Client: The target is CheD, the chemoreceptor glutamine deamidase of Bacillus licheniformis.

Its sequence is: MKILEKETSIIRVGIADVKIVRTPDKIRTSGLGSCVGLVLYDLEAKTAGLVHVMLPDSSLSKTPDINVAKYADTAVEATVKMLLEAGCRKYALKAKMAGGAEMFKFKMTNDLMKVGPRNVLAIKKHLSLLNIPIVSEDTGGNSGRTIEFDPQSAELVIRTVKQGVTTI

The starting minibinder, 66 residues long, is: SELEMYRTLDKMAEVAEGVKGVLLLLIAKARKAGDKKAEMATLDAYDKHWQGYAKAWDDYEEEQLQ

The predicted pose of the binder on its target:
Amino acid sequence: MKILEKETSIIRVGIADVKIVRTPDKIRTSGLGSCVGLVLYDLEAKTAGLVHVMLPDSSLSKTPDINVAKYADTAVEATVKMLLEAGCRKYALKAKMAGGAEMFKFKMTNDLMKVGPRNVLAIKKHLSLLNIPIVSEDTGGNSGRTIEFDPQSAELVIRTVKQGVTTI
Amino acid sequence: SELEMYRTLDKMAEVAEGVKGVLLLLIAKARKAGDKKAEMATLDAYDKHWQGYAKAWDDYEEEQLQ
């Protein structure tokens, strides 16, 4: 008889934070309005990172002590570094992402205020620079999202008020 | 209910996104004008806004799960 089955837990990632998960645990973040939840994973390693990105560019930081998870340009690189340190292989990394909504309902005439689309584009740019393919995404729209990733199956479950539960 | 929780979270996000947009616009204006004092003050306001929003979100979500 093998060792007793480990109880599954759900690791929660807060706004502008990043964490690593291994099977059998799952990882979740909520509050994805204009923020983007980015999952980077190595399926054979059954290991993933989830980062809750708030802003597209670290030039919006007032200090040199940058919260690397907060900005798309620093968050992608930081998450890759964490995964490599956790034993993942760079060439095996794949991405799934969700969020980047435009939930602000007042008319906006300045593109700088359209944070959601800017976050999505910035994340895609930095993934491309690192040659990390995007397997699936659920971005844009106007609904808040809660997402949960299972590193065993690579399934990303997305919950919204309007559409209920979907899996990508 | 879980649905009511997500409706409330959506409204909180909508308000917070509006404030974020205005603050980002003010940061851009200060940078264009070369007004370093206004830029730093607005970046501080932006950070405080998100810190308060993040705490309020986490507190509300935790309360609903109890």

What site does it occupy?

Consultant: Its two helices lie against a surface made mostly of loops. The first helix runs past the target's Val161, Met103 and Ser34, and the second past Lys62, Met54 and Ile15. Every structure here is computed rather than measured, as is every gain, loss or lack of effect.

Client: With that design as the baseline, what does changing tryptophan 50 to threonine do?

Consultant: Predicted binding is improved, and this becomes the baseline. Trp50, in the second helix, rests against the target's Met54, while Thr50 reaches both Met54 and Ile15. The binder's Glu17 gains contact with target Met103, though its Leu24 leaves target Leu55 and Leu60. The smaller side chain may let the helices settle differently.

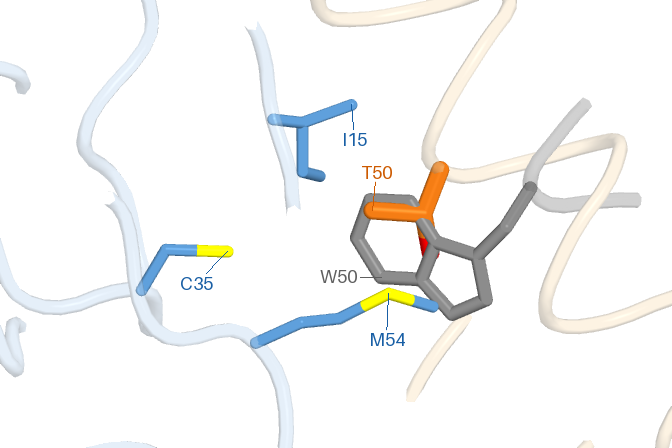
Tryptophan 50 to threonine, with the old side chain gray, the new one orange, and the target's Ile15, Cys35 and Met54 blue. Dashes in these pictures mark polar contacts in a single prediction; only those that persist from model to model count as bonds in the text.

Client: What about alanine 13 to isoleucine, in the first helix?

Consultant: That design is a poorer predicted binder, so alanine stays. Ala13 touches the target's Met103, and isoleucine keeps that contact while adding Gly31. The contacts alone don't explain the decline, though a branched side chain may crowd this spot.

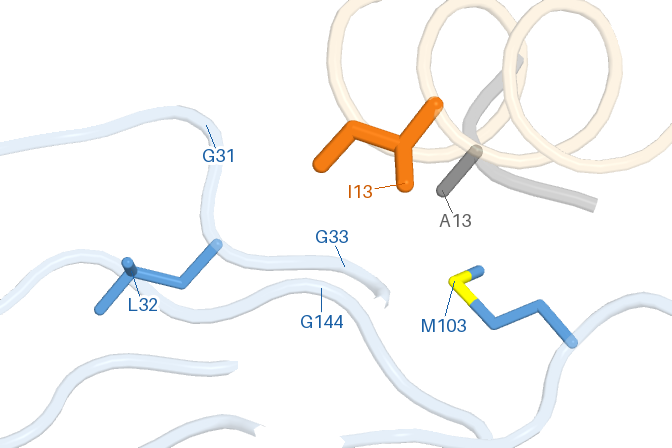
Alanine 13 to isoleucine, beside the target's Gly31, Leu32, Gly33, Met103 and Gly144.

Client: And tyrosine 46 to leucine, in the second helix?

Consultant: Predicted affinity rises sharply, and the change is carried forward. Tyr46 lies against the target's Met54 and Leu55, whereas Leu46 keeps only Leu55. The binder shifts, and its Glu17 trades a hydrogen bond to the backbone of target Ser34 for one to that of Met103, also meeting Phe104. Leucine plausibly fits this hydrophobic patch better than the long aromatic side chain, allowing the new seating.

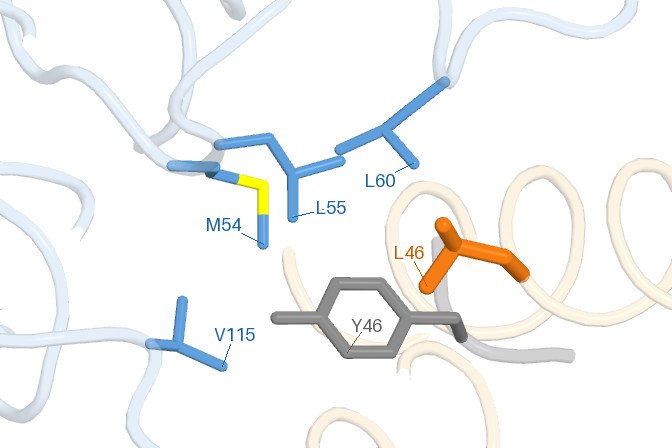
Tyrosine 46 to leucine, among the target's Met54, Leu55, Leu60 and Val115.

Client: How does arginine 7 to phenylalanine fare?

Consultant: Predicted binding is essentially unchanged, and Arg7 remains. Either side chain, early in the first helix, leans on the target's Val161. New contacts from the binder's Tyr6 and Leu9 may be offset by hydrogen bonds lost from its Tyr6 and Glu17.

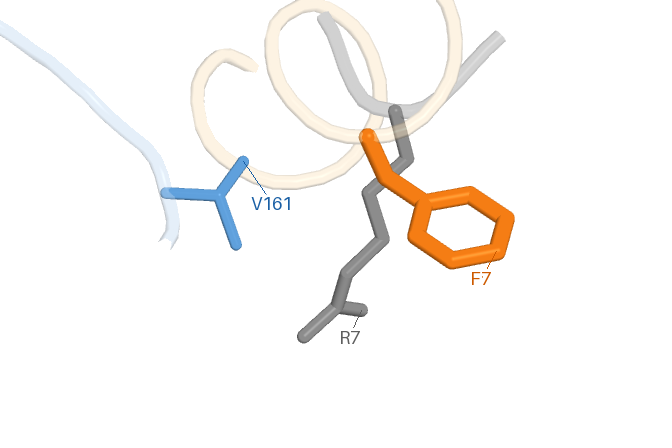
Arginine 7 to phenylalanine, next to the target's Val161.

Client: Further along that helix, what happens with glutamate 17 to lysine?

Consultant: Predicted affinity falls steeply, so the baseline stands. Glu17 nestles against the target's Ser34, Glu102, Met103 and Phe104 and hydrogen-bonds to the Met103 backbone. The lysine design cannot be placed reliably on the target, so its contacts are unknown. A long, positive side chain probably suits this loop poorly, since it cannot accept a backbone hydrogen bond as a carboxylate can.

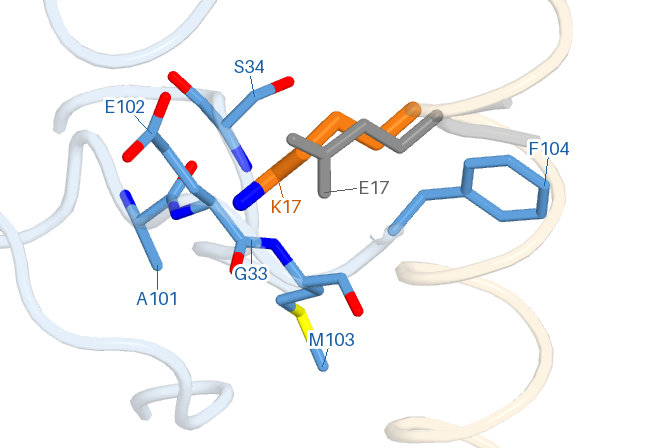
Glutamate 17 to lysine, laid onto the baseline's pose, with the target's Ser34, Glu102, Met103 and Phe104.

Client: What does glutamine 51 to asparagine give?

Consultant: A better predicted binder, and a new baseline. In the second helix, Gln51 only grazes the target's Lys70, but Asn51 hydrogen-bonds to it. The shorter side chain seems to put the same amide group in a more useful place. Other contacts move too, with the binder's Glu14 meeting target Lys105 and its Tyr6 losing a hydrogen bond to target Arg28.

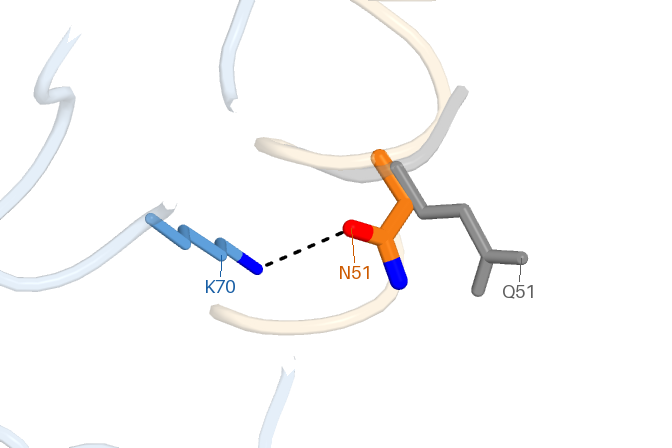
Glutamine 51 to asparagine, with the target's Lys70.

Client: Back in the first helix, how about aspartate 10 to leucine?

Consultant: Predicted affinity holds about level, and the change is not kept. Asp10 touches the target's Met103 and hydrogen-bonds to the Gly144 backbone, while leucine merely brushes Met103. That hydrogen bond apparently contributes little.

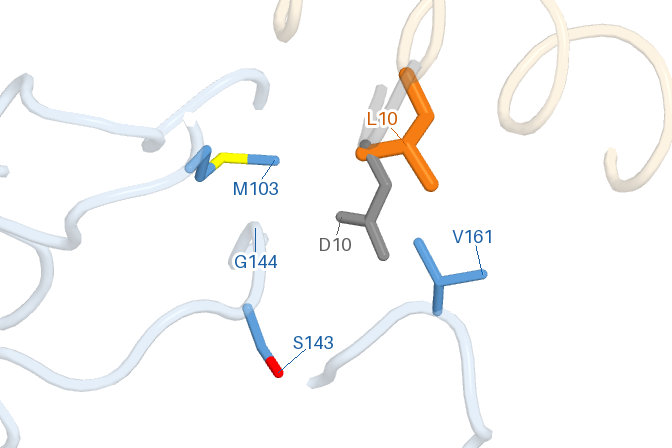
Aspartate 10 to leucine, near the target's Met103, Ser143, Gly144 and Val161.

Client: And aspartate 10 to histidine?

Consultant: The modelled interface neither improves nor deteriorates appreciably, so Asp10 stays. Histidine preserves the contact with target Met103 and the bond to Gly144, and also reaches Val161. The binder's Leu3 and Arg7 lose that same valine, however, so contact seems to be redistributed more than added.

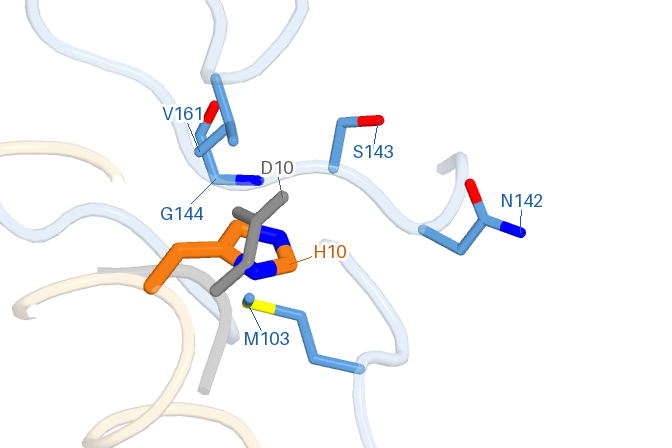
Aspartate 10 to histidine, with the target's Met103, Asn142, Ser143, Gly144 and Val161.

Client: What comes of lysine 20 to threonine, midway along the first helix?

Consultant: The modelled interface improves, and Thr20 joins the baseline. Lys20 hydrogen-bonds to the target's Ser34 and lies along Leu55 and Val115; threonine retains only Val115. Meanwhile, the binder's Glu14 and Glu17 both meet target Phe104, with Glu17 bonding to its backbone. The shorter residue may help these neighbours engage that loop.

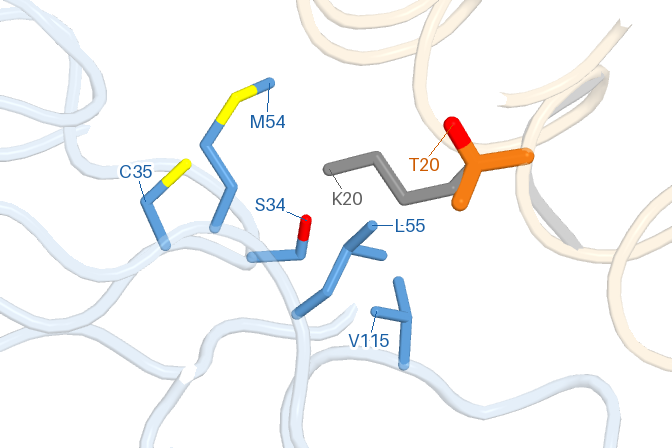
Lysine 20 to threonine, among the target's Ser34, Cys35, Met54, Leu55 and Val115.

Client: Does leucine 3 to glutamine alter anything?

Consultant: Predicted binding is much the same, and leucine is retained. Near the start of the first helix, Leu3 sits against the target's Val161, which the polar glutamine hardly reaches. This hydrophobic contact looks dispensable.

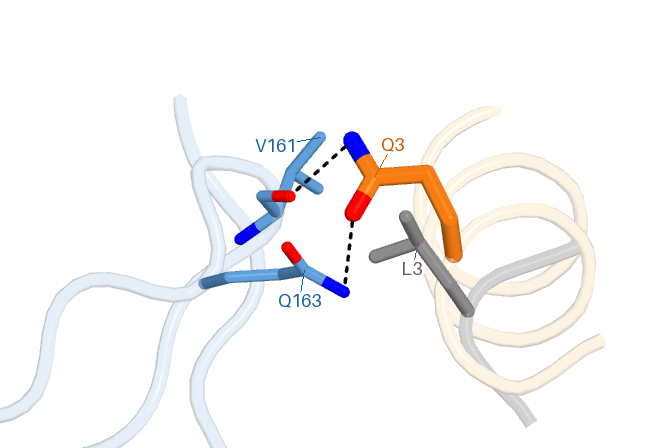
Leucine 3 to glutamine, beside the target's Val161 and Gln163.

Client: At the other end of the chain, what about leucine 65 to glutamate?

Consultant: There is no clear movement in predicted affinity, so Leu65 stays. Both residues contact the target's Arg12, and glutamate adds a salt bridge to it. At a helix end, that pairing may barely repay the cost of drawing the charges away from water.

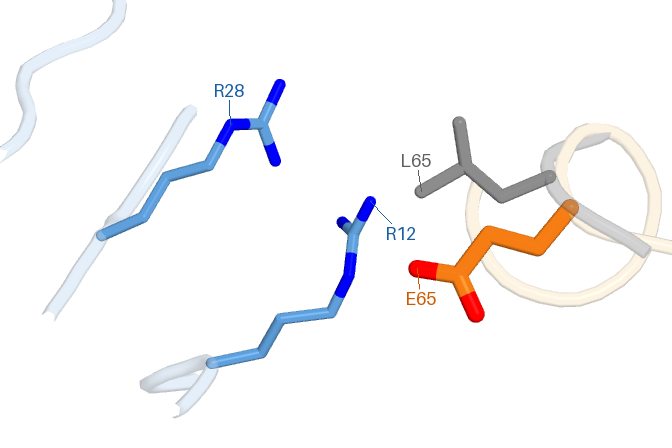
Leucine 65 to glutamate, with the target's Arg12 and Arg28.

Client: How does tryptophan 57 to alanine, in the second helix, compare?

Consultant: Predicted affinity rises, making this the baseline. Trp57 covers the target's Ile15, Ser30 and Gly31 and hydrogen-bonds to Ser30, while alanine just skims Ile15. New contacts appear elsewhere, from the binder's Tyr6, Leu25 and Tyr53 to the target's Thr146, Leu112 and Met54, respectively. Despite its own contacts, the bulky ring may hinder the fit of the rest.

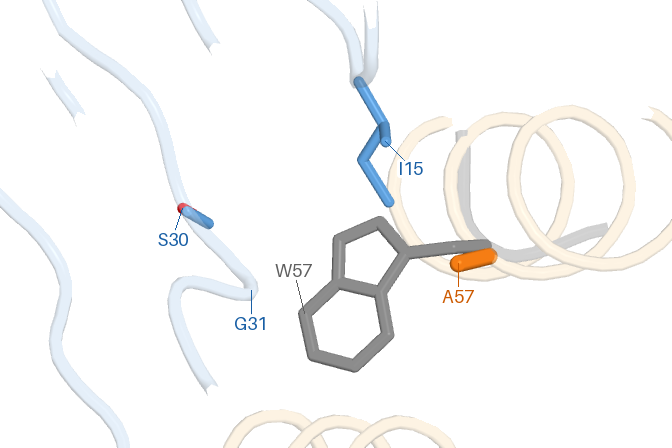
Tryptophan 57 to alanine, next to the target's Ile15, Ser30 and Gly31.

Client: And arginine 31 to lysine, late in the first helix?

Consultant: It is a comparable predicted binder, and arginine remains. Arg31 hydrogen-bonds to the side chain and backbone of the target's Ser59, whereas lysine finds no lasting partner. Contacts with target Leu112 and Leu60 also slip elsewhere, suggesting that this edge tolerates some loosening.

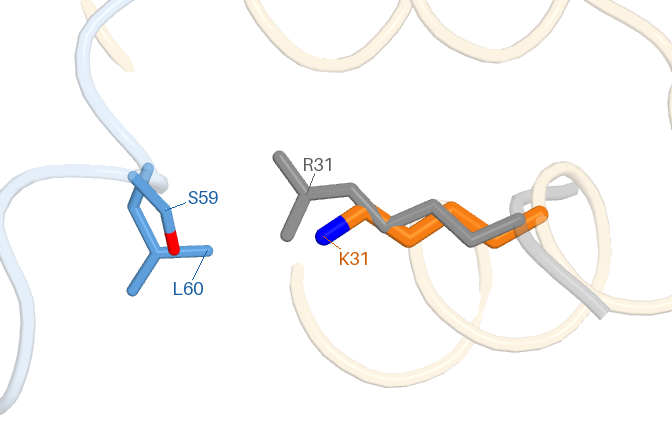
Arginine 31 to lysine, near the target's Ser59 and Leu60.

Client: What does aspartate 10 to histidine do on the present baseline?

Consultant: Again predicted binding is about unchanged, and histidine is not adopted. Asp10 now contacts only the target's Met103, and His10 lies against Gly144 and Arg145 instead. The position appears to accept quite different chemistries.

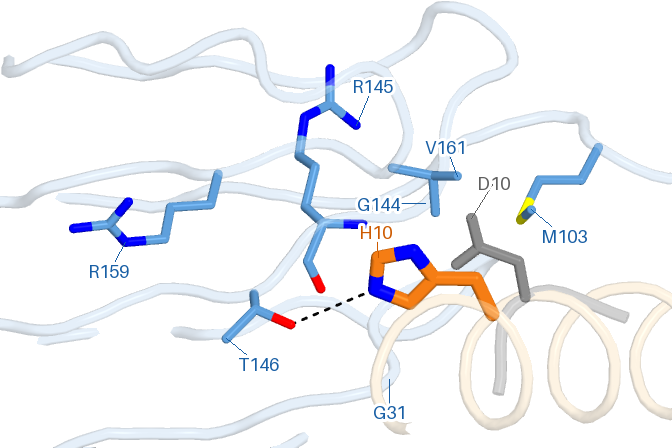
Aspartate 10 to histidine, among target residues including Met103, Gly144, Arg145 and Thr146.

Client: What about glutamate 2 to aspartate?

Consultant: Predicted affinity stays roughly where it is, as does the baseline. At the tip of the first helix, Glu2 has only a glancing contact with the target's Arg28, and the shorter aspartate has no consistent contact. There is probably little to lose.

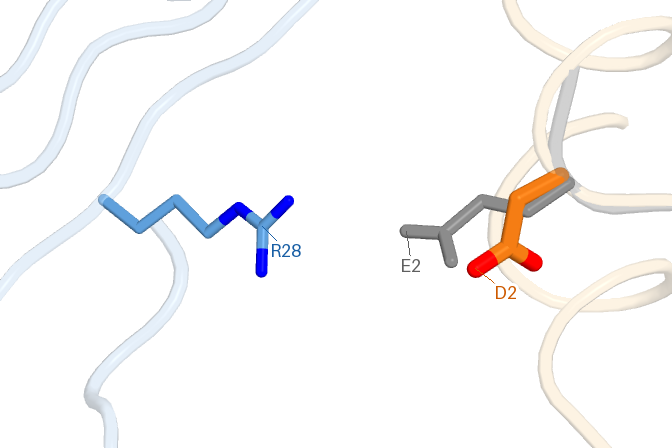
Glutamate 2 to aspartate, with the target's Arg28.

Client: And leucine 43 to phenylalanine, in the second helix?

Consultant: The modelled interface is about as good, so Leu43 is kept. Both side chains rest on the target's Leu60 and Lys62. The larger ring finds no new partner, and some first-helix contacts drop away, including that of the binder's Ile27 with target Leu60.

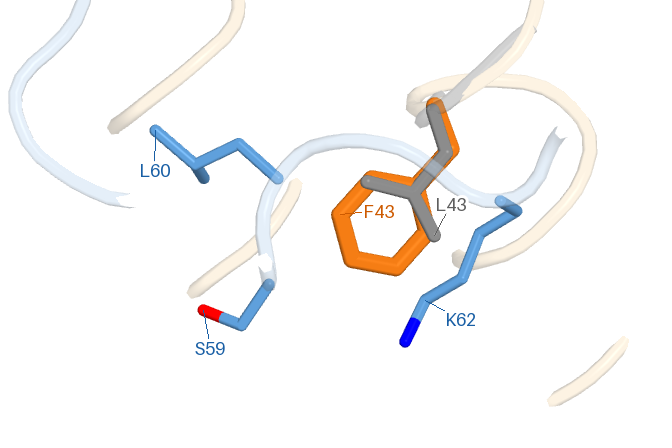
Leucine 43 to phenylalanine, beside the target's Ser59, Leu60 and Lys62.

Client: How does glutamate 17 to leucine turn out?

Consultant: Predicted binding is reduced, and the change is set aside. In this baseline, Glu17 hydrogen-bonds to the backbone of both Met103 and Phe104 in the target. Leucine contacts only Ser34, and the binder's Asp10 and Glu14 lose contacts with the Met103 loop too. A likely cause is nonpolar bulk facing backbone groups that need polar partners.

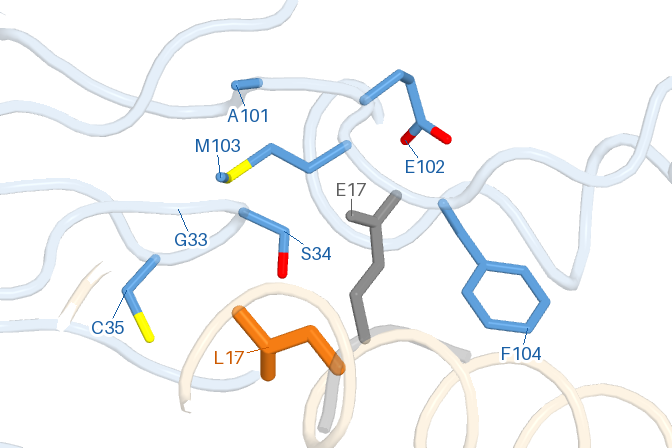
Glutamate 17 to leucine, with the target's Ser34, Glu102, Met103 and Phe104.

Client: And glutamate 17 to glycine?

Consultant: Predicted binding is effectively unchanged, and the baseline keeps glutamate. Gly17 makes only faint contact with the target's Ser34 and Val115, and the backbone hydrogen bonds are gone. Losing those bonds therefore cannot alone explain the lysine and leucine results. Perhaps an unsuitable side chain costs more here than an empty space that water can fill.

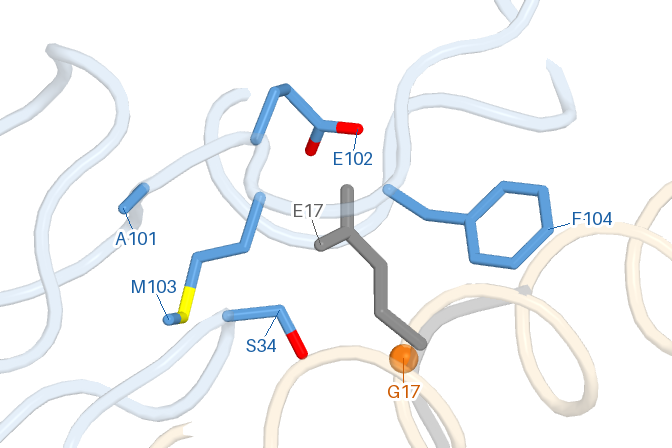
Glutamate 17 to glycine, near the target's Ser34, Ala101, Glu102, Met103 and Phe104.

Client: Which design comes out best overall?

Consultant: The one combining tryptophan 50 to threonine, tyrosine 46 to leucine, glutamine 51 to asparagine, lysine 20 to threonine and tryptophan 57 to alanine. It is a far better predicted binder than the start, with a confidently modelled interface.

Its sequence is: SELEMYRTLDKMAEVAEGVTGVLLLLIAKARKAGDKKAEMATLDALDKHTNGYAKAADDYEEEQLQ

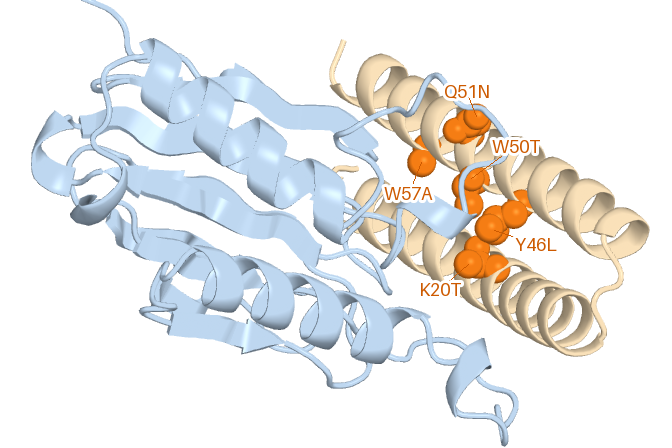
The whole final complex, with the target pale blue, the binder pale orange, and the side chains that differ from the start as orange spheres.

Client: So what does this target want from a binder?

Consultant: The predictions favor compact side chains at several positions facing the target, since every retained change makes a residue smaller. On the second helix, that means leucine at 46 against the target's Leu55 and Leu60, threonine at 50 against Met54, a short amide at 51 to hydrogen-bond with Lys70, and alanine at 57 near Ile15. On the first helix, they favor threonine at 20 against target Val115 and alanine over isoleucine at 13. Glutamate at 17 suits the target backbone at Met103 and Phe104, although glycine does about as well.

The modelled interface also includes hydrophobic contacts from the binder's Leu24, Leu25 and Tyr53, and salt bridges from its Asp44, Asp47 and Glu61 to the target's Lys62, Lys70 and Arg12, respectively. None of these designs tests those positions. Binder positions 2, 3, 7, 10, 31, 43 and 65 tolerate the substitutions tried, without a clear gain.

The predictions argue against large aromatic residues at 46, 50 and 57, and against leucine or especially lysine at 17. They favor the fit of both helices together over extra contacts from any single side chain.